# A minibinder against an SGNH domain-containing protein

The target was an SGNH domain-containing protein from Caenorhabditis remanei.

Target sequence: MKAQMLKFISNIKYKMYILDAFPAIDRWKIPRIGFMMRNGTDPVAIDNMLVRRTSDYFMSRKRYAQLLKDCGEKCIMIDYVPEFYKRSTNTFRTFDKKGFSYFTTEMHLTPHGIEKIRHIWKDICGKLQN

Starting binder: HRREVEIDISVRLDVPLANIVILLELSNGTPLIIMIDENGDVEILEVDKNGDMDIVDPDDILDKEVEVEDNPDGVDIHIRLRLYIH

Predicted starting complex, target first:
């Protein structure tokens, strides 16, 4: 199954990137962030409340890791996850200090999330224009 | 002053649909980003000289046709766009 992906990439006249999976959150729970923060809730507990179906996320990350192995040099993987990693707690953070979520349920970032990853695309697009 | 661009892209994945980002360099050097998520939903973004990403102005999109088709070994994605560039 995976060998056919490499064939496609070699035929594309433009650059193609694979965006690795990142957590989807439950939008109906976004309003809870501020309340939980005011009550002193541990940020990790807030993350766990927001993230939908953690097993789906882990399964997707495994699938993309295998895709990268099969694709080799023809695949360029973009991964937003490290930009939200908190080394002090060894955790992934889904919201900012003011209680705004970085993520949505639609595989898109909020404006606050975009600010954290903007530099990735600035680097890529800067190289194209040079 | 603006120019019309027509883009026709065919991509085959030998796995289920993944989050795909296609970065195009238009003839005038303008970066265009086509994002296709695992659900087949498509967004078109432009990137300005500062690297900021914004959804392309709907008034500048003349035609957008995106087809996601199963095949025996995976998924075929066909993208046809007509849009103005500035």
């Amino acid at each position: 199954m995976k060998a056919q992906m490499l064939k496609f990439i070699s035929n594309i006249k433009y650059k193609m990137y694979i965006l690795d999976a990142f957590p989807a959150i439950d939008r109906w729970k976004i309003p809870r962030i501020g309340f939980m923060m005011r009550n002193g809730t541990d940020p990790v507990a807030i993350d766990n409340m927001l993230v939908r179906r953690t097993s789906d996320y882990f399964m997707s990350r495994k699938r993309y890791a295998q895709l990268l192995k099969d694709c080799g040099e023809k695949c360029i993987m973009i991964d937003y996850v490290p930009e939200f990693y908190k080394r002090s707690t060894n955790t992934f953070r889904t919201f900012d200090k003011k209680g705004f979520s970085y993520f949505t349920t639609e595989m898109h970032l909020t404006p606050h999330g975009i600010e954290k990853i903007r530099h990735i695309w600035k680097d890529i697009c800067g190289k194209l224009q040079n | 002053h603006r120019r019309e661009v027509e883009i026709d892209i065919s991509v085959r994945l030998d796995v289920p649909l993944a989050n795909i980002v296609i970065l195009l360099e238009l003839s005038n050097g303008t970066p265009l980003i086509i994002m296709i998520d695992e659900n087949g939903d498509v967004e078109i973004l432009e990137v300005d000289k500062n690297g900021d990403m914004d959804i392309v102005d709907p008034d500048d999109i003349l035609d957008k046709e995106v087809e996601v088709e199963d095949n025996p070994d995976g998924v075929d994605i066909h993208i046809r766009l007509r849009l103005y560039i500035h």

All structures and binding outcomes here are computed predictions, with no experimental measurement behind them.

## The paired strand and its surroundings

The first mutant carried R to L at position 12, V to A at 21 and E to W at 43. Binder R12 had grazed target Q4, and E43 had hydrogen-bonded to target H108. Binder V21 had paired its backbone with target Y17 and lain against L19 and W121. Our model suggested that these swaps hindered recognition of the target. No reliable pose emerged. Alanine may have left a hydrophobic cavity, but any of the swaps could have been responsible.

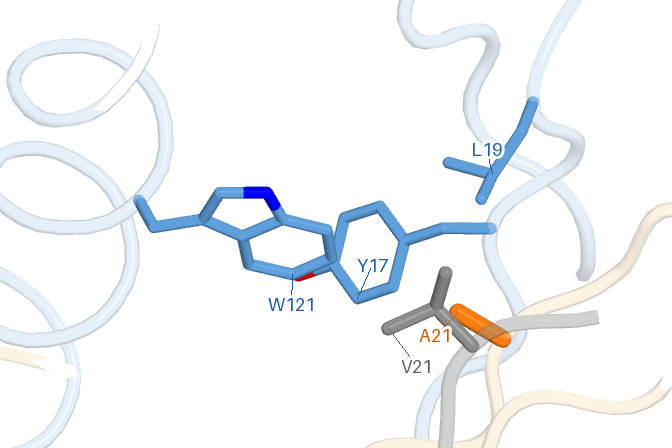
V to A at binder position 21 near target Y17, L19 and W121, with the old side chain gray, the new one orange and target residues blue. Only one of the repeated predictions is pictured each time, with dashes for its possible hydrogen bonds; the discussion ignores those that don't recur across predictions.

The binder was next altered by E to L at position 43 and M to A at 53, residues that had touched target H108 and W121 respectively. Its predicted grip loosened, and it could not be placed with confidence. Losing either a polar partner for the histidine or cover for the tryptophan might explain this.

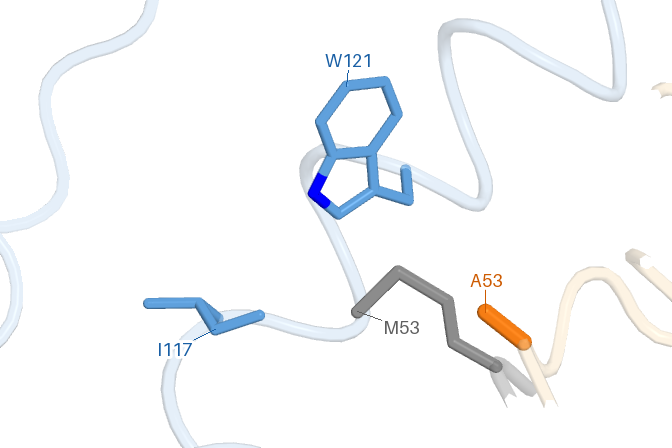
M to A at position 53, laid onto the earlier design's pose, with target I117 and W121.

Another mutant combined D to K at position 14 with N to P at 19. Binder D14 had met target M1 and K2, while N19 had made backbone hydrogen bonds to target L19 and Y64. This mutant likely ranked below the incumbent, still the starting design, as a binder. Its pose was uncertain. Proline lacks an amide hydrogen and could have disrupted backbone pairing, although lysine beside target K2 was also suspect.

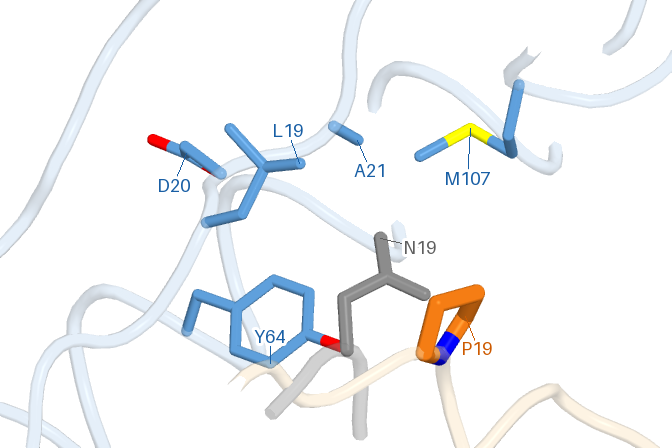
N to P at position 19, with target L19, D20, A21, Y64 and M107.

Then came D to N at position 14, V to L at 15 and E to N at 25. The first two positions had contacted the target's N-terminus, and E25 had brushed target L128. Predicted affinity stayed about level, and the incumbent was kept. Binder N14 found no stable partner, L15 reached target L67, and N25 paired its backbone with target K13. The N-terminal contacts seemed dispensable, or at least replaceable.

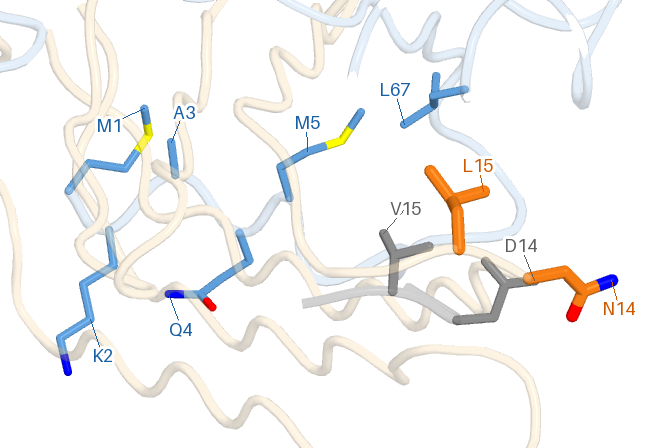
D to N at position 14 and V to L at 15, with target M1 through M5 and L67.

The next swaps were R to M at position 12, beside target Q4, and L to F at 23. Binder L23 had paired with the backbone of target K15 and rested against Y17 and L128. The model suggested poorer recognition and offered no dependable pose. A rigid ring may have crowded the leucine's site, though that swap was not tested alone.

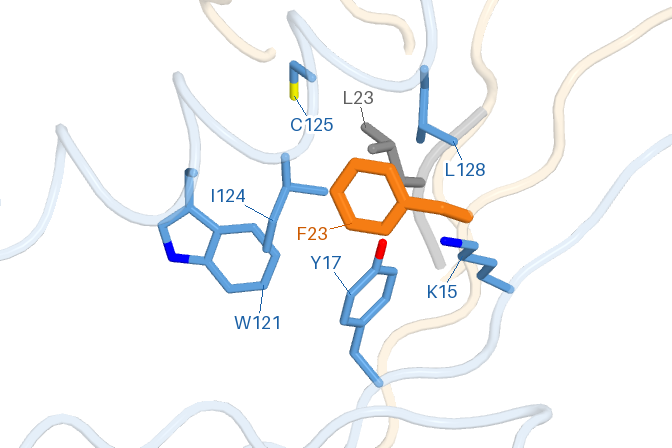
L to F at position 23, with target K15, Y17, W121, I124, C125 and L128.

## The polar contacts around target Y64 and H108

A single swap, E to L at position 38, replaced a glutamate that had formed a salt bridge with target R63 and a hydrogen bond with Y64. The computed grip weakened, leaving no convincing pose. Leucine can make neither interaction, which probably accounted for the loss.

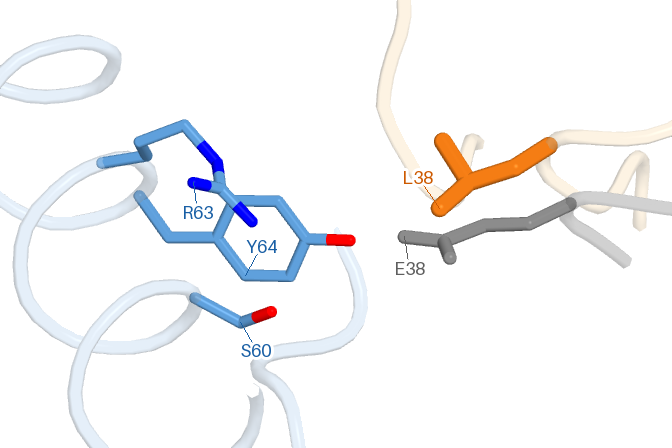
E to L at position 38, with target S60, R63 and Y64.

With E to Q at position 43, the site hydrogen-bonded to target H108, the binder likely ranked far above the incumbent, and it took its place. Binder Q43 still lay against H108 but now hydrogen-bonded to the backbone of target L109. The pose shifted, bringing binder S10 and V11 onto target Y14 and binder L13 onto M16, while some N-terminal contacts lapsed. Glutamine keeps glutamate's reach, sheds its charge and can donate a hydrogen bond, which plausibly suited this spot. The tryptophan and leucine tried earlier lacked that slender polar tip.

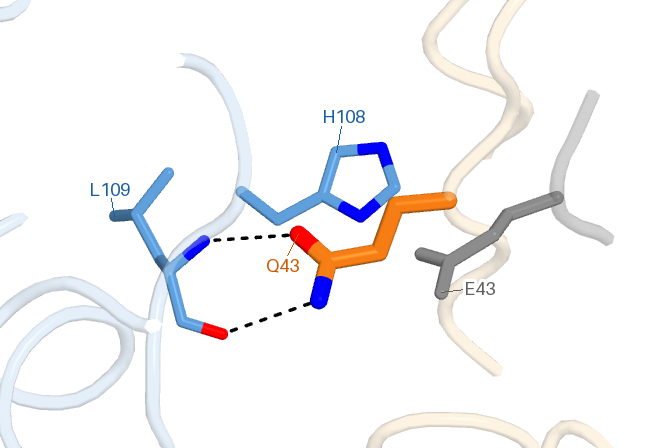
E to Q at position 43, with target H108 and L109.

Onto this background went I to V at position 7, V to G at 15 and N to D at 19. Binder I7 had skimmed target I12, V15 had touched target L67 and C71, and N19 had hydrogen-bonded to target L19 and Y64. Predicted affinity fell sharply, and the pose became unreliable. Aspartate may have put charge where a neutral amide was needed, or glycine may have slackened the loop.

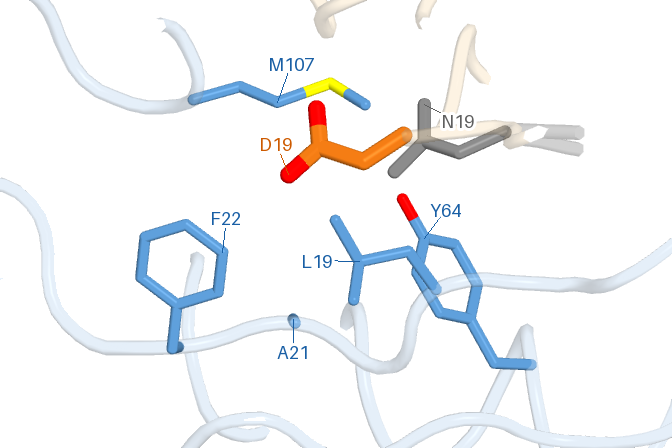
N to D at position 19, with target L19, A21, F22, Y64 and M107.

## The target's strand and the W121 face

The following mutant had E to I at position 6, which had touched target I9, and I to V at 20, which had touched target M16. The model suggested little effect on recognition, so neither swap was retained. Binder I6 only grazed target L6, K7 and F8, while V20 preserved the M16 contact. A smaller beta-branched residue apparently sufficed there.

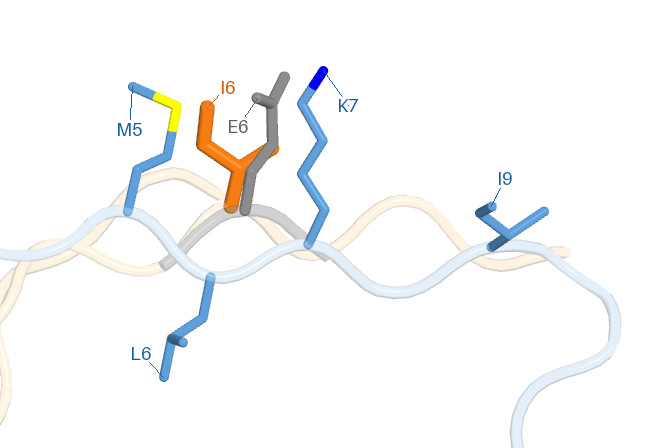
E to I at position 6, with target M5, L6, K7 and I9.

The same neighbor of target M16 was then altered alone, by I to L at position 20. The modelled grip slackened. Leucine still reached M16, but binder S10 and V11 left target Y14, and binder D52 lost its salt bridge to target R118. Since valine had been tolerated, beta branching may have mattered more than size, perhaps by steadying the strand.

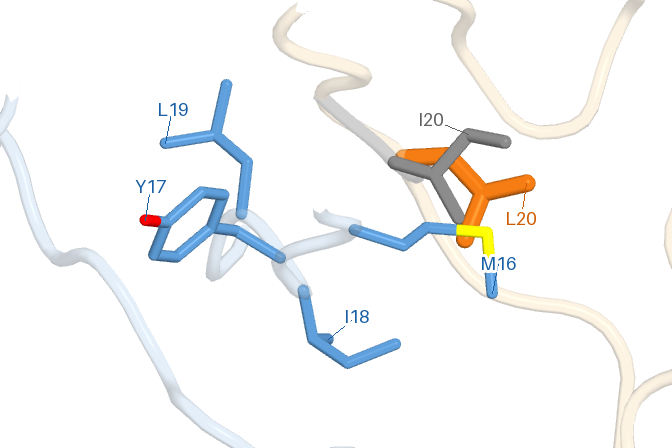
I to L at position 20, with target M16, Y17, I18 and L19.

Next were D to E at position 37 and I to M at 55. Binder D37 had rested on target M107, and I55 against target T110, P111 and I114. This mutant likely ranked far below the incumbent. The pose moved, E37 merely brushed target H108, and M55 had no lasting contact. Both longer side chains may have fitted poorly, but their effects could not be separated.

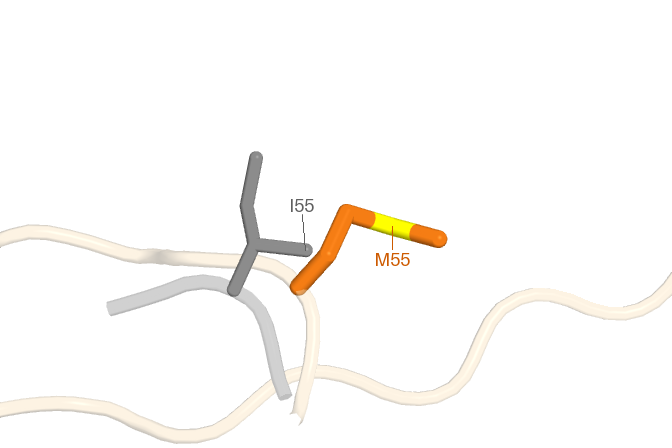
I to M at position 55, with the old binder laid onto the new pose and no target residue close enough to draw.

Another mutant brought together I to L at position 9, V to I at 11 and A to P at 18. Binder I9 had touched target Y14, V11 target Y14 and M16, and A18 target I18 and Y64. Computed affinity held roughly steady, and the incumbent stayed. Binder L9 kept Y14, I11 kept only M16, and P18 added target L67. Gains may have offset losses, which included the backbone hydrogen bond from binder S10 to target Y14.

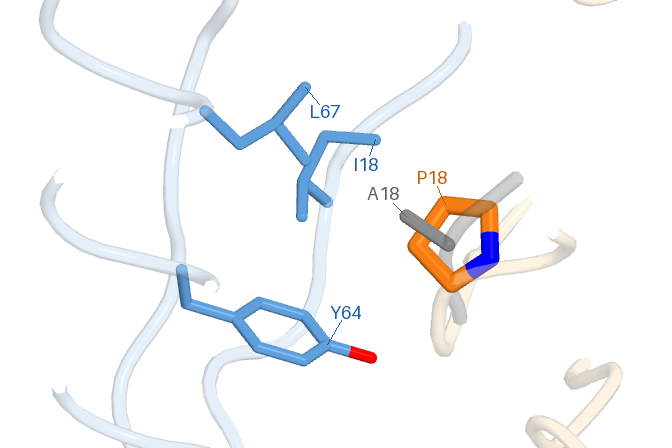
A to P at position 18, with target I18, Y64 and L67.

Binder I33 had lain against target W121, and the model suggested that I to S at position 33 severely hindered recognition. Serine made no persistent contact, and new contacts with target C125 elsewhere did not compensate. A small hydroxyl side chain is poor cover for an indole ring, so hydrophobic burial here was probably central.

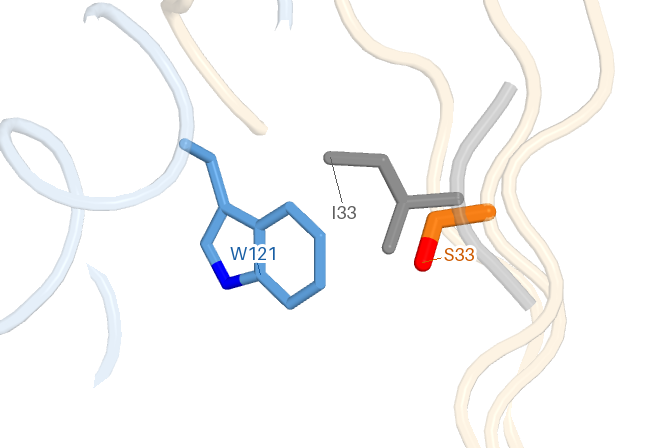
I to S at position 33, with target W121.

The binder was then altered by S to A at position 10, whose backbone had hydrogen-bonded to target Y14. Its predicted hold eased. The pose shifted and A10 only skimmed target L6. Alanine has the same backbone groups, and that bond had lapsed before without net cost, so the contacts did not readily explain the result.

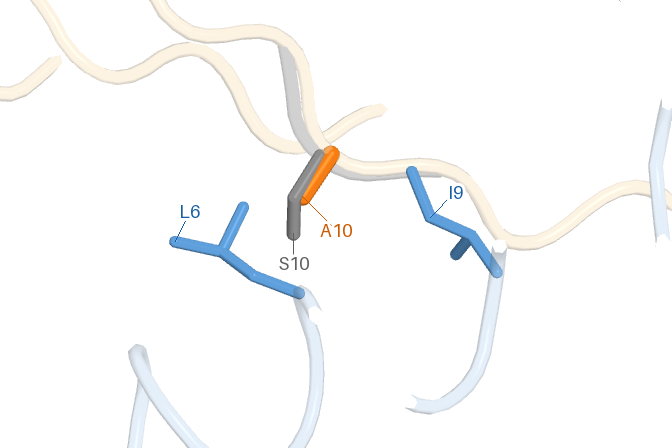
S to A at position 10, with target L6 and I9.

## The helical surfaces around target L67, Y80 and C125

A to P at position 18, beside target I18 and Y64, was now paired with V to A at 42, which had grazed target H108. The mutant likely ranked above the incumbent, and both swaps were carried forward. Binder P18 lay against target Y64 and L67, A42 remained marginal, and binder M53 gained target I117, although S10 and V11 lost contacts. Proline may have stiffened the loop usefully, but it had brought no net gain with other partners, so the credit belonged to the pair.

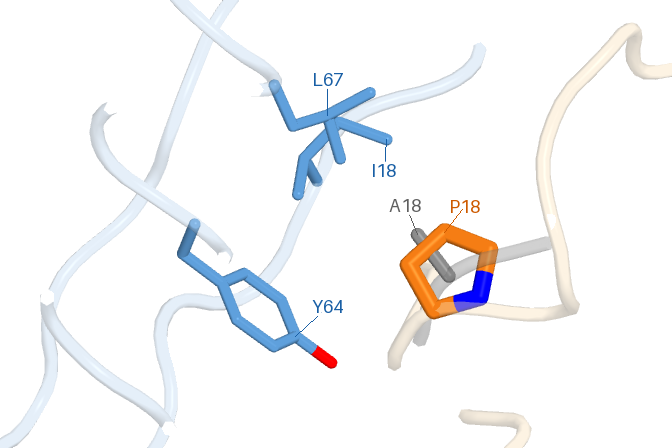
A to P at position 18, with target I18, Y64 and L67.

To these were added L to V at position 24, P to F at 31 and M to Q at 35. Binder L24 had touched target I12 and Y14, P31 target C125, and M35 target Y80 and L109. Predicted affinity rose, making this the incumbent. Binder V24 kept its partners, and F31 spread across target C125, L128 and Q129. Binder Q35 touched target L19 and hydrogen-bonded to Y80 and the M107 backbone. Broader helix coverage and newly satisfied polar groups could each have contributed.

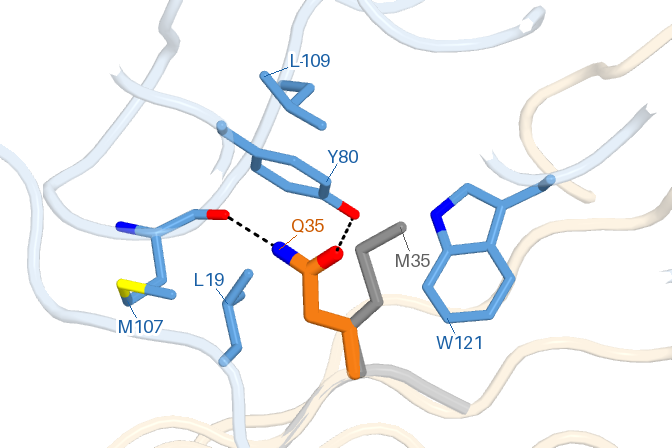
M to Q at position 35, with target L19, Y80, M107, L109 and W121.

The swaps R to M at position 12 and V to Y at 15 replaced residues that had brushed target Q4 and touched target M1 and L67, respectively. The model suggested essentially unchanged recognition, and they were not kept. Binder M12 grazed target K2, while Y15 had the same partners as valine. Both sites seemed permissive, hinting that phenylalanine at 23 had caused the earlier setback, albeit on a different background.

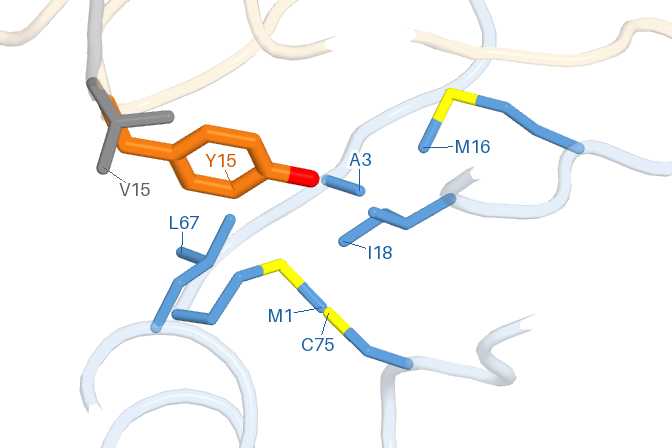
V to Y at position 15, with target M1, A3, M16, I18, L67 and C75.

## What the target wants

The best design carried P18, V24, F31, Q35, A42 and Q43. It was predicted to bind far better than the start, with a confidently modelled interface.

Final binder: HRREVEIDISVRLDVPLPNIVILVELSNGTFLIIQIDENGDAQILEVDKNGDMDIVDPDDILDKEVEVEDNPDGVDIHIRLRLYIH

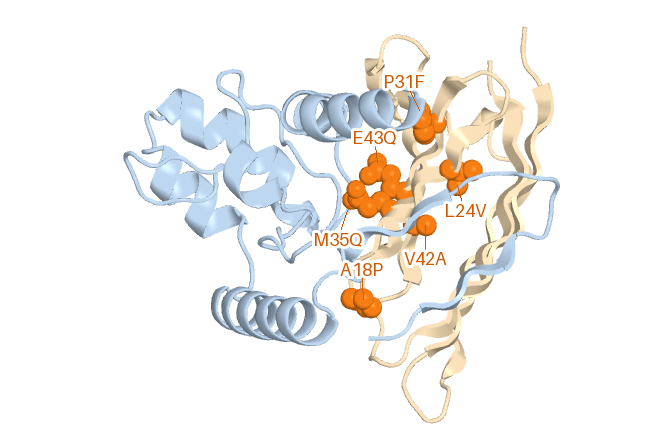
The whole final complex, with the target pale blue, the binder pale orange and side chains that differ from the start as orange spheres.

The predictions favored a binder strand that paired through N19, V21, L23 and E25 with the backbone of target L19, Y17, K15 and K13, with a beta-branched residue at binder position 20. They favored hydrophobic cover for target W121 from binder V21, L23, I33 and M53, with F31 and I55 extending along that helix. Polar sites called for particular chemistry: glutamate at binder position 38 for target R63 and Y64, and above all glutamine at 43 for the target L109 backbone. Binder Q35 and P18 were supported only in combination, while positions 12 and 15 tolerated some variation.

The clearest swaps to avoid were serine at binder position 33, leucine at 20 or 38, and alanine at 10. On evidence from combined swaps only, the predictions also discouraged replacing N19, shrinking V21 or M53, enlarging L23, putting hydrophobic residues at 43, or lengthening the side chains at 37 and 55.